Scientist: The target is a 4,5-dioxygenase from Pseudomonadota, with this sequence: MKYHAHIYWTSKFEKEIALELRIPLHNNKCGLGKIHDTQVGPHTFPMYQVSFDDSNKNFVEAFLKTHRNGLSILLHQITKEGDLYDHTLGARWLGNELKLNLEIFEEE

The starting minibinder is: LAELLRRVSGFSREEQREFVALMDATFRFVNRNVLGDPEDESIQDFFGLDVDDEDFDFEALVRKFYLFASYELGAARAAEITRSIIEEVRERNQ

Predicted structure:
């Protein structure tokens, strides 16, 4: 099973917290996406993606729950249902839920 | 770390570029040899900072490098490496 987490920030202070999390996540075998200071895809706030799987899922979820330090984080599995499902019904938020631009998933 | 940041506060943009290159060499070395990571990502890409940006925050990258080195190698070794880089940059620009 494959999973993504999206770690968001809404201020310069929050950005520093988010970037520091990259160090332990990297050390624990997560894939780290580019740092997006502007909107990309469905993400209307700055963020980066964390990729992980069943081998480290328990660590990653526990780590994010205890170390998010007030950040909003979107957690979801990568499923055959598709990106809309994965980012909505199949998603879980840690902290405040942030608005997503879901229209990109409905381009037809 | 405060003492180290004071020692670099007066670096020219060229000295900052040299410093970033040395931090990058260390960052890549640790990733390859301590963490066994085959990715060859630069420290600038890893932390989303670009020395060529007009608003480049040099101090922020030095802090992040120090935190990385402290996490992977321990605080004493991180301080030693950072001091060594400071001395190398100063030596090159005498």
């Amino acid at each position: 099973m494959k999973y993504h987490a999206h770690i968001y920030w809404t201020s310069k202070f929050e950005k520093e917290i988010a970037l520091e999390l990259r160090i332990p996540l990297h050390n624990n075998k997560c894939g780290l996406g580019k740092i997006h200071d502007t909107q990309v895809g469905p993400h209307t706030f700055p963020m980066y993606q964390v990729s992980f799987d069943d081998s480290n899922k328990n660590f990653v979820e526990a780590f994010l729950k205890t170390h998010r330090n007030g950040l909003s984080i979107l957690l979801h599995q990568i499923t055959k249902e598709g990106d809309l499902y994965d980012h909505t019904l199949g998603a879980r938020w840690l902290g405040n839920e942030l608005k997503l631009n879901l229209e990109i998933f409905e381009e037809e | 770390l405060a003492e180290l940041l004071r020692r670099v506060s007066g670096f020219s943009r060229e000295e900052q570029r040299e410093f970033v290159a040395l931090m990058d060499a260390t960052f890549r070395f640790v990733n390859r040899n301590v963490l066994g990571d085959p990715e060859d990502e630069s420290i600038q890409d890893f932390f989303g900072l670009d020395v060529d940006d007009e608003d480049f925050d040099f101090e922020a990258l030095v802090r992040k490098f120090y935190l990385f080195a402290s996490y992977e190698l321990g605080a004493a070794r991180a301080a030693e490496i950072t001091r060594s880089i400071i001395e190398e940059v100063r030596e090159r620009n005498q």

Colleague: Every structure and every effect on binding here comes from a computational prediction of the interface, not from measurement.

Scientist: What does p.Leu67His do in the binder's fourth helix?

Colleague: It scores far below the starting design. Binder Leu67 rests against target Glu20, and with histidine there the binder cannot be placed reliably. Histidine can in principle hydrogen-bond to glutamate, so that contact alone doesn't explain the drop. The start remains the current lead.

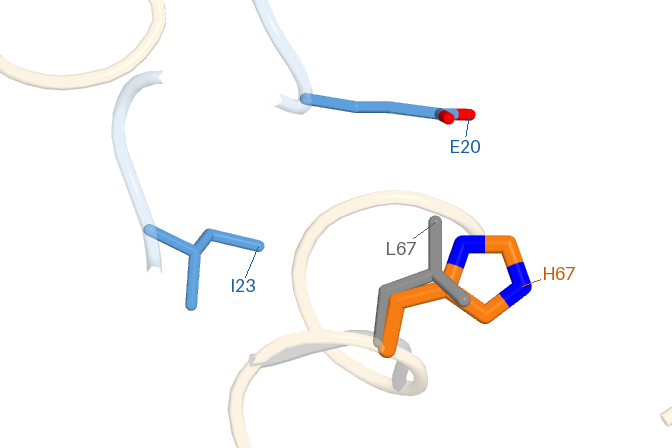
Binder p.Leu67His is overlaid on the earlier pose, with the old side chain gray, the new one orange, and target Glu20 and Ile23 blue. Throughout, dashed lines are the polar contacts of just the one model drawn; the description keeps to bonds found in a majority of the models.

Scientist: What about p.Asp37Ala in a loop, with p.Tyr71Gly in helix 4?

Colleague: The calculation strongly disfavors that mutant. Binder Asp37 only grazes target His26, whereas binder Tyr71 covers target Ile23, Pro24 and Asn27. No dependable complex emerges. Glycine removes the ring and tends to destabilize helices, making it the likelier cause, though the two mutations aren't separated.

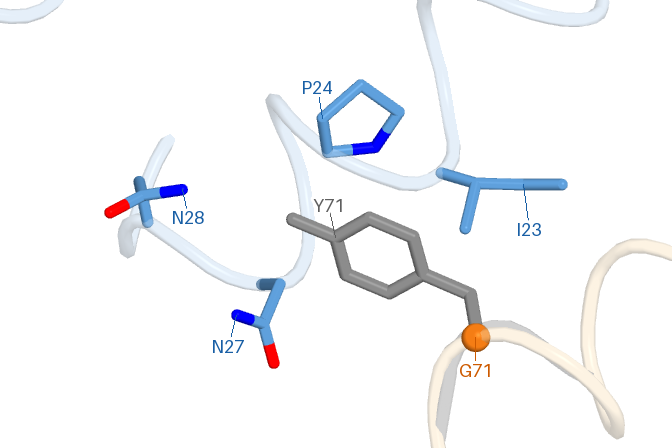
Binder p.Tyr71Gly is overlaid on the earlier pose beside target Ile23, Pro24, Asn27 and Asn28.

Scientist: And p.Tyr71Ile together with the loop mutation p.Gly48Phe?

Colleague: That pair scores far below the current lead, and its placement is uncertain. Binder Gly48, which skims target Ile35, gains a bulky ring while position 71 loses one. Either change could be responsible.

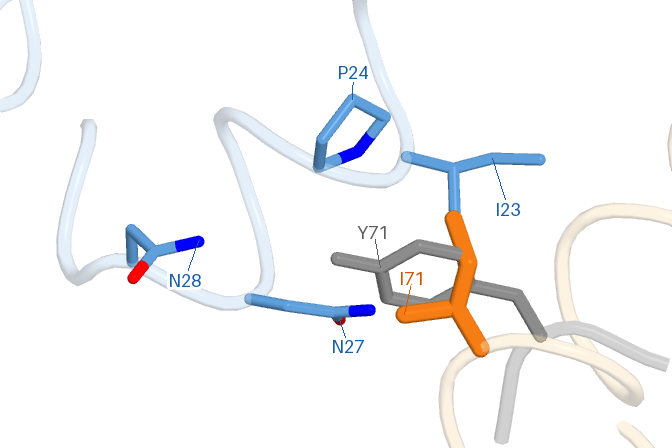
Binder p.Tyr71Ile is shown with target Ile23, Pro24, Asn27 and Asn28.

Scientist: How does p.Tyr71Lys fare?

Colleague: It is heavily disfavored, with no trustworthy binding arrangement. Lysine is long, but a flexible, charged chain is presumably a poor substitute for a flat ring over the target's nonpolar Ile23 and Pro24.

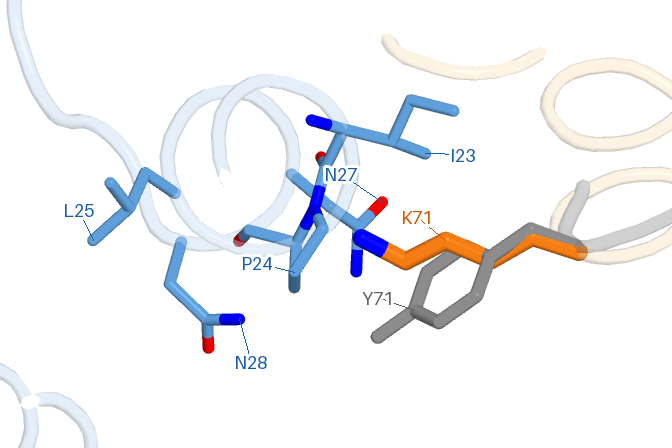
Binder p.Tyr71Lys is superimposed on the earlier pose near target Ile23, Pro24, Leu25, Asn27 and Asn28.

Scientist: What happens with p.Tyr71Ile alone?

Colleague: It too scores far below the current lead and leaves the complex unresolved, so the drop doesn't require a mutation at 48. Being hydrophobic is apparently not enough at binder position 71. The glycine, lysine and isoleucine mutants together suggest that this patch suits tyrosine's broad aromatic face.

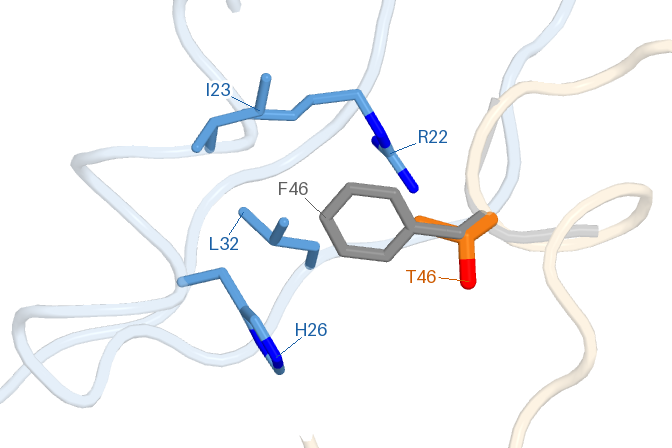
Binder p.Phe46Thr is overlaid on the earlier pose beside target Arg22, Ile23, His26 and Leu32.

Scientist: And p.Phe46Thr, in helix 3?

Colleague: The calculation puts it far below the current lead. Binder Phe46 nestles against target Arg22, His26 and Leu32 and makes a backbone hydrogen bond to Arg22. The threonine mutant has no reliable placement, probably because a small polar side chain cannot fill that space. As with p.Tyr71Ile, a ring gives way to a branched side chain, and the mutation isn't kept.

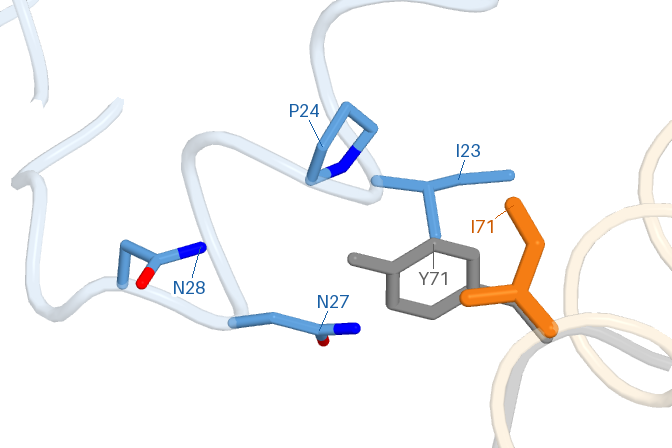
Binder p.Tyr71Ile appears beside target Ile23, Pro24, Asn27 and Asn28.

Scientist: What comes of combining p.Leu67His and p.Glu72Asn in helix 4?

Colleague: This mutant is favored and becomes the current lead, carrying both mutations forward. Binder His67 still lies against target Glu20 and now hydrogen-bonds to it. Binder Glu72 only brushes target Ile23 and Asn27, but Asn72 hydrogen-bonds to Asn27. Binder Leu35 also comes against Asn27, and binder Lys64 gains contact and a salt bridge with Glu20. Since p.Leu67His alone is strongly disfavored, Asn72 appears to help establish an arrangement in which the histidine can work.

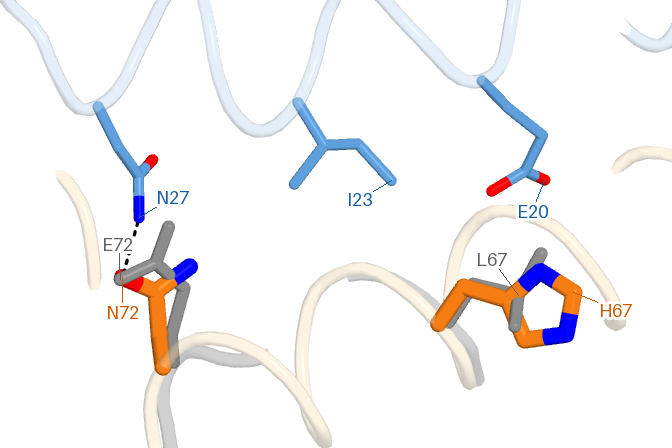
Binder p.Leu67His and p.Glu72Asn are shown with target Glu20, Ile23 and Asn27.

Scientist: What does p.Leu35Arg do in helix 2?

Colleague: It scores far below the current lead. Binder Leu35 sits against target Asn27, and with arginine the model finds no convincing fit. A longer, charged side chain may be hard to accommodate there.

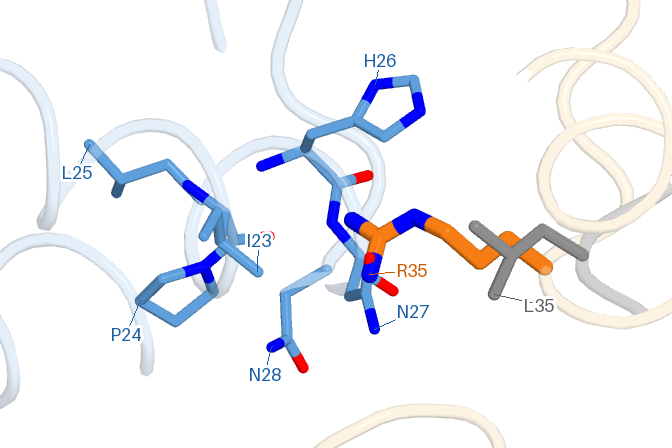
Binder p.Leu35Arg is overlaid on the earlier pose near target Ile23, Pro24, Leu25, His26, Asn27 and Asn28.

Scientist: How about p.Arg63His with p.Lys64His, both in helix 4?

Colleague: The calculation strongly favors them, and both join the current lead. Beforehand, binder Arg63 forms a salt bridge with target Glu16, and binder Lys64 with Glu16 and Glu20. Afterward, His63 hardly reaches Glu20, while His64 hydrogen-bonds to both glutamates and stays against target Leu19 and Glu20. A compact polar ring may fit this acidic patch better than long cationic chains, though neither mutation can be credited alone.

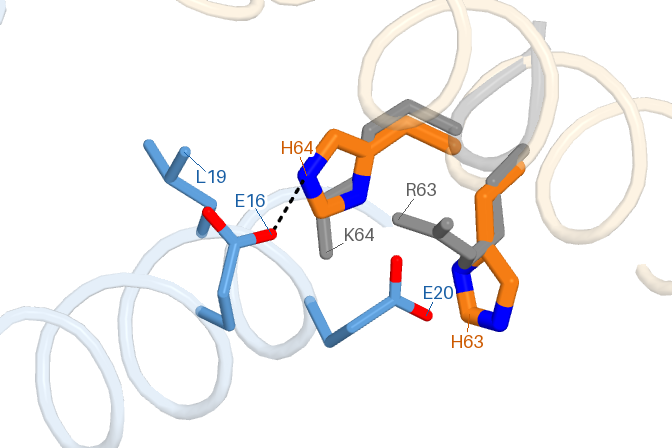
Binder p.Lys64His and p.Arg63His are shown with target Glu16, Leu19 and Glu20.

Scientist: What about p.Phe46Leu with p.Asn72Ser?

Colleague: That mutant scores far below the current lead. Binder Ser72 preserves the hydrogen bond to target Asn27. Binder Leu46 keeps its contacts with target Arg22 and His26 but misses Leu32, and binder Asp57 loses its salt bridge to target Lys12. New contacts from binder Phe27, Leu35 and Asp45 don't compensate. Leucine's shorter reach is a plausible cause, but serine may contribute.

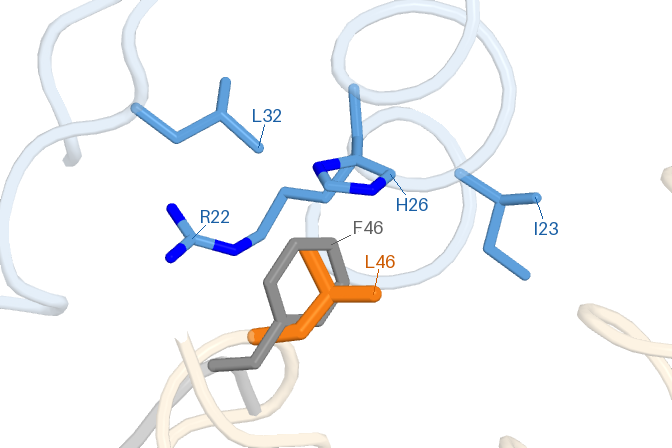
Binder p.Phe46Leu is shown among target Arg22, Ile23, His26 and Leu32.

Scientist: And the loop mutation p.Asp37Phe?

Colleague: It scores above the current lead and is carried forward. Where aspartate scarcely meets target His26, binder Phe37 lies across His26, Asn27 and Lys29. The ring probably helps by covering surface that the short aspartate leaves exposed.

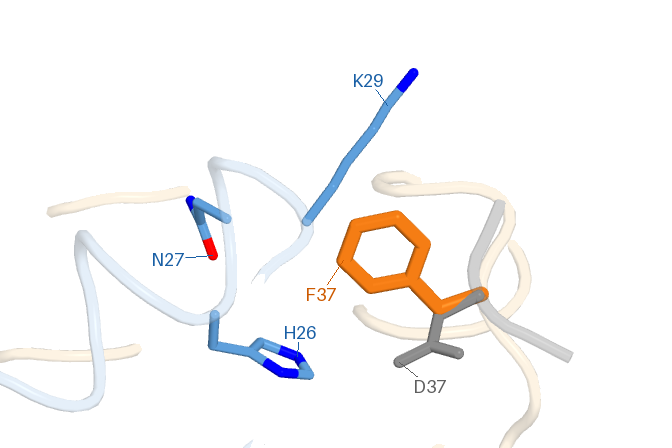
Binder p.Asp37Phe is shown with target His26, Asn27 and Lys29.

Scientist: How do p.His63Ser and p.His67Tyr fare together?

Colleague: They are disfavored. Binder Ser63 has no persistent contact with the target, though His63 has little to begin with. Binder Tyr67 stays against target Glu20 but lacks histidine's hydrogen bond. That loss may explain the decline, although the pair doesn't isolate it.

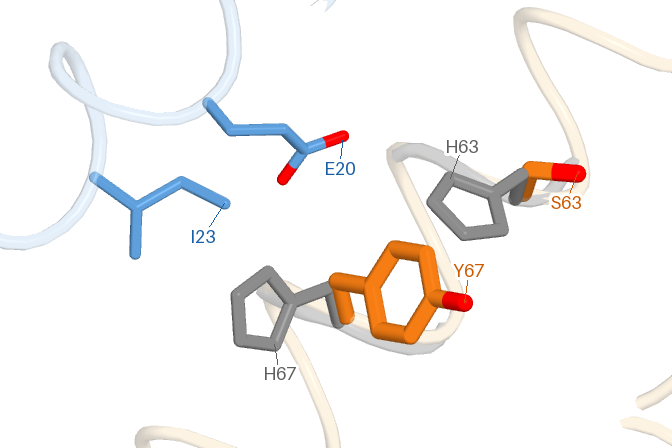
Binder p.His67Tyr and p.His63Ser appear beside target Glu20 and Ile23.

Scientist: What does p.His64Phe do?

Colleague: It scores below the current lead. Binder Phe64 retains the packing against target Leu19 and Glu20, but its ring cannot hydrogen-bond to Glu16 or Glu20. Nearby, binder His63 gains a hydrogen bond to Glu20, while binder His67 loses its packing there. This suggests that position 64 benefits from polar groups as well as shape.

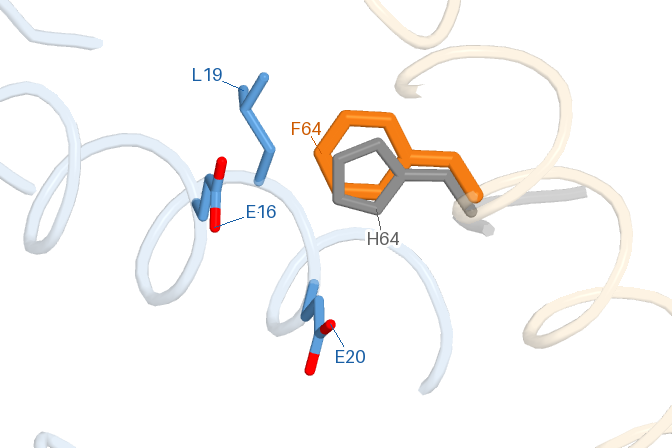
Binder p.His64Phe is shown with target Glu16, Leu19 and Glu20.

Scientist: What about p.Phe46Arg in helix 3 with p.Phe68Leu in helix 4?

Colleague: The calculation strongly disfavors the pair and gives no dependable complex. Two binder rings disappear, Phe68 from target Ile23 and Phe46 from target Arg22, His26 and Leu32. The new arginine might also repel Arg22, but these effects can't be separated.

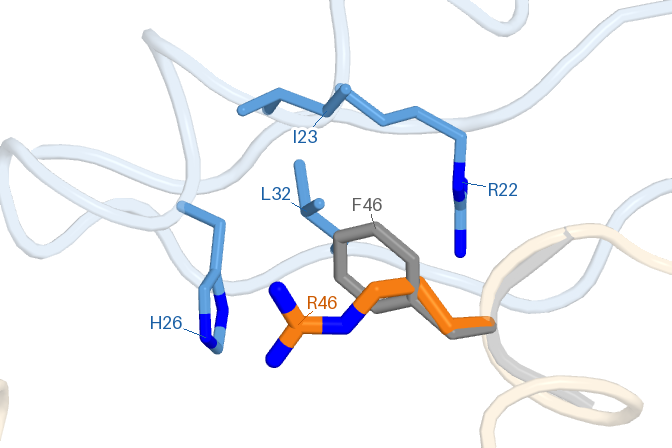
Binder p.Phe46Arg is superimposed on the earlier pose among target Arg22, Ile23, His26 and Leu32.

Scientist: And p.Gly48Leu with p.Asp57Glu, both at loop positions?

Colleague: This mutant scores far below the current lead. Binder Leu48 gains contact with target Leu19 and Ile35, but binder Phe37 loses target Asn27 and Lys29. Binder Glu57 keeps the salt bridge to target Lys12 while bringing its negative charge near target Glu16. Repulsion, a loop strained by losing glycine, or both could outweigh the added packing.

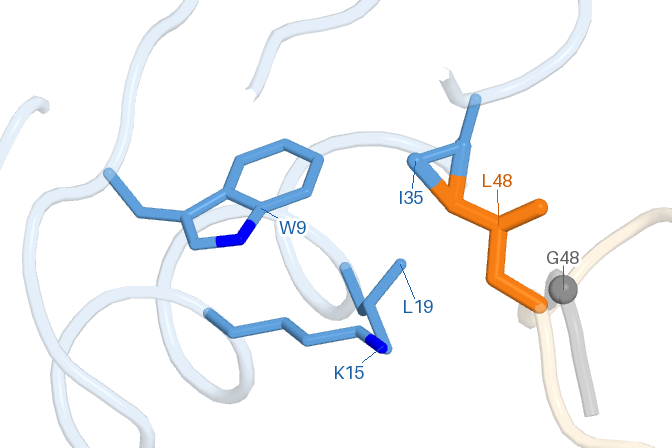
Binder p.Gly48Leu is shown with target Trp9, Lys15, Leu19 and Ile35.

Scientist: How does p.Phe37Val fare with p.Phe68Trp?

Colleague: It is heavily disfavored. Binder Val37 reaches only target His26, and binder Trp68 meets target Ile23 as phenylalanine does. Binder Asn31 loses its hydrogen bond to His26, and binder Leu35 its contact with target Asn27. Valine covers less surface, and tryptophan's bulk may displace its neighbors, so either could matter.

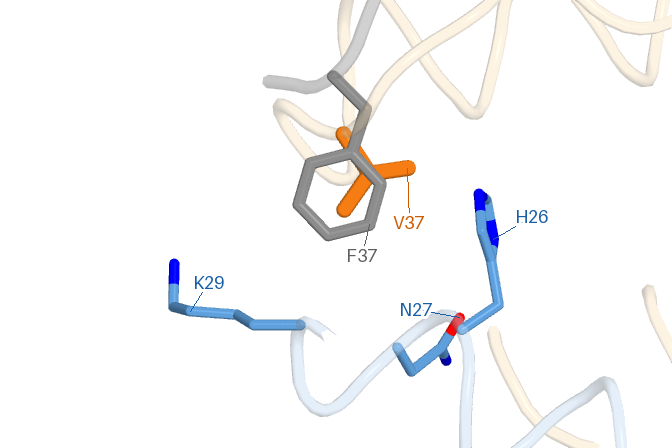
Binder p.Phe37Val appears with target His26, Asn27 and Lys29.

Scientist: Which design ranks highest overall?

Colleague: The one carrying p.Asp37Phe, p.Arg63His, p.Lys64His, p.Leu67His and p.Glu72Asn. It scores far above the start, and its interface is predicted with confidence.

Its sequence is: LAELLRRVSGFSREEQREFVALMDATFRFVNRNVLGFPEDESIQDFFGLDVDDEDFDFEALVHHFYHFASYNLGAARAAEITRSIIEEVRERNQ

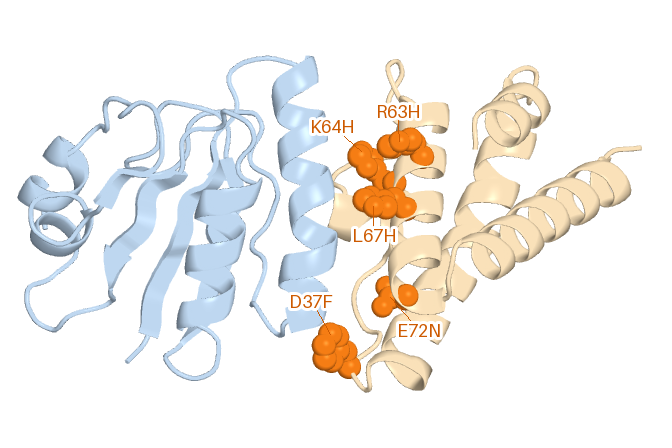
The whole final complex shows the target in pale blue and the binder in pale orange, with side chains that differ from the start as orange spheres.

Scientist: So what does this target want from a binder?

Colleague: The predictions favor broad aromatic coverage. Binder Phe46 lies against target Arg22, His26 and Leu32, binder Phe47 and Phe68 against Ile23, and binder Tyr71 across Ile23, Pro24 and Asn27. Binder Phe37 extends the surface to target Lys29, and binder Leu35 adds contact with Asn27.

Around these, they favor compact polar side chains: binder His64 for target Glu16 and Glu20, Asn31 for target His26, Asp57 for target Lys12, and His67 for target Glu20 when accompanied by Asn72, which bonds to target Asn27.

They argue against smaller or charged replacements at binder positions 46 and 71, arginine at 35, and a nonpolar ring at 64. Shrinking Phe37, resizing Phe68, enlarging Gly48 and lengthening Asp57 also look unfavorable, though that evidence comes only from paired mutations.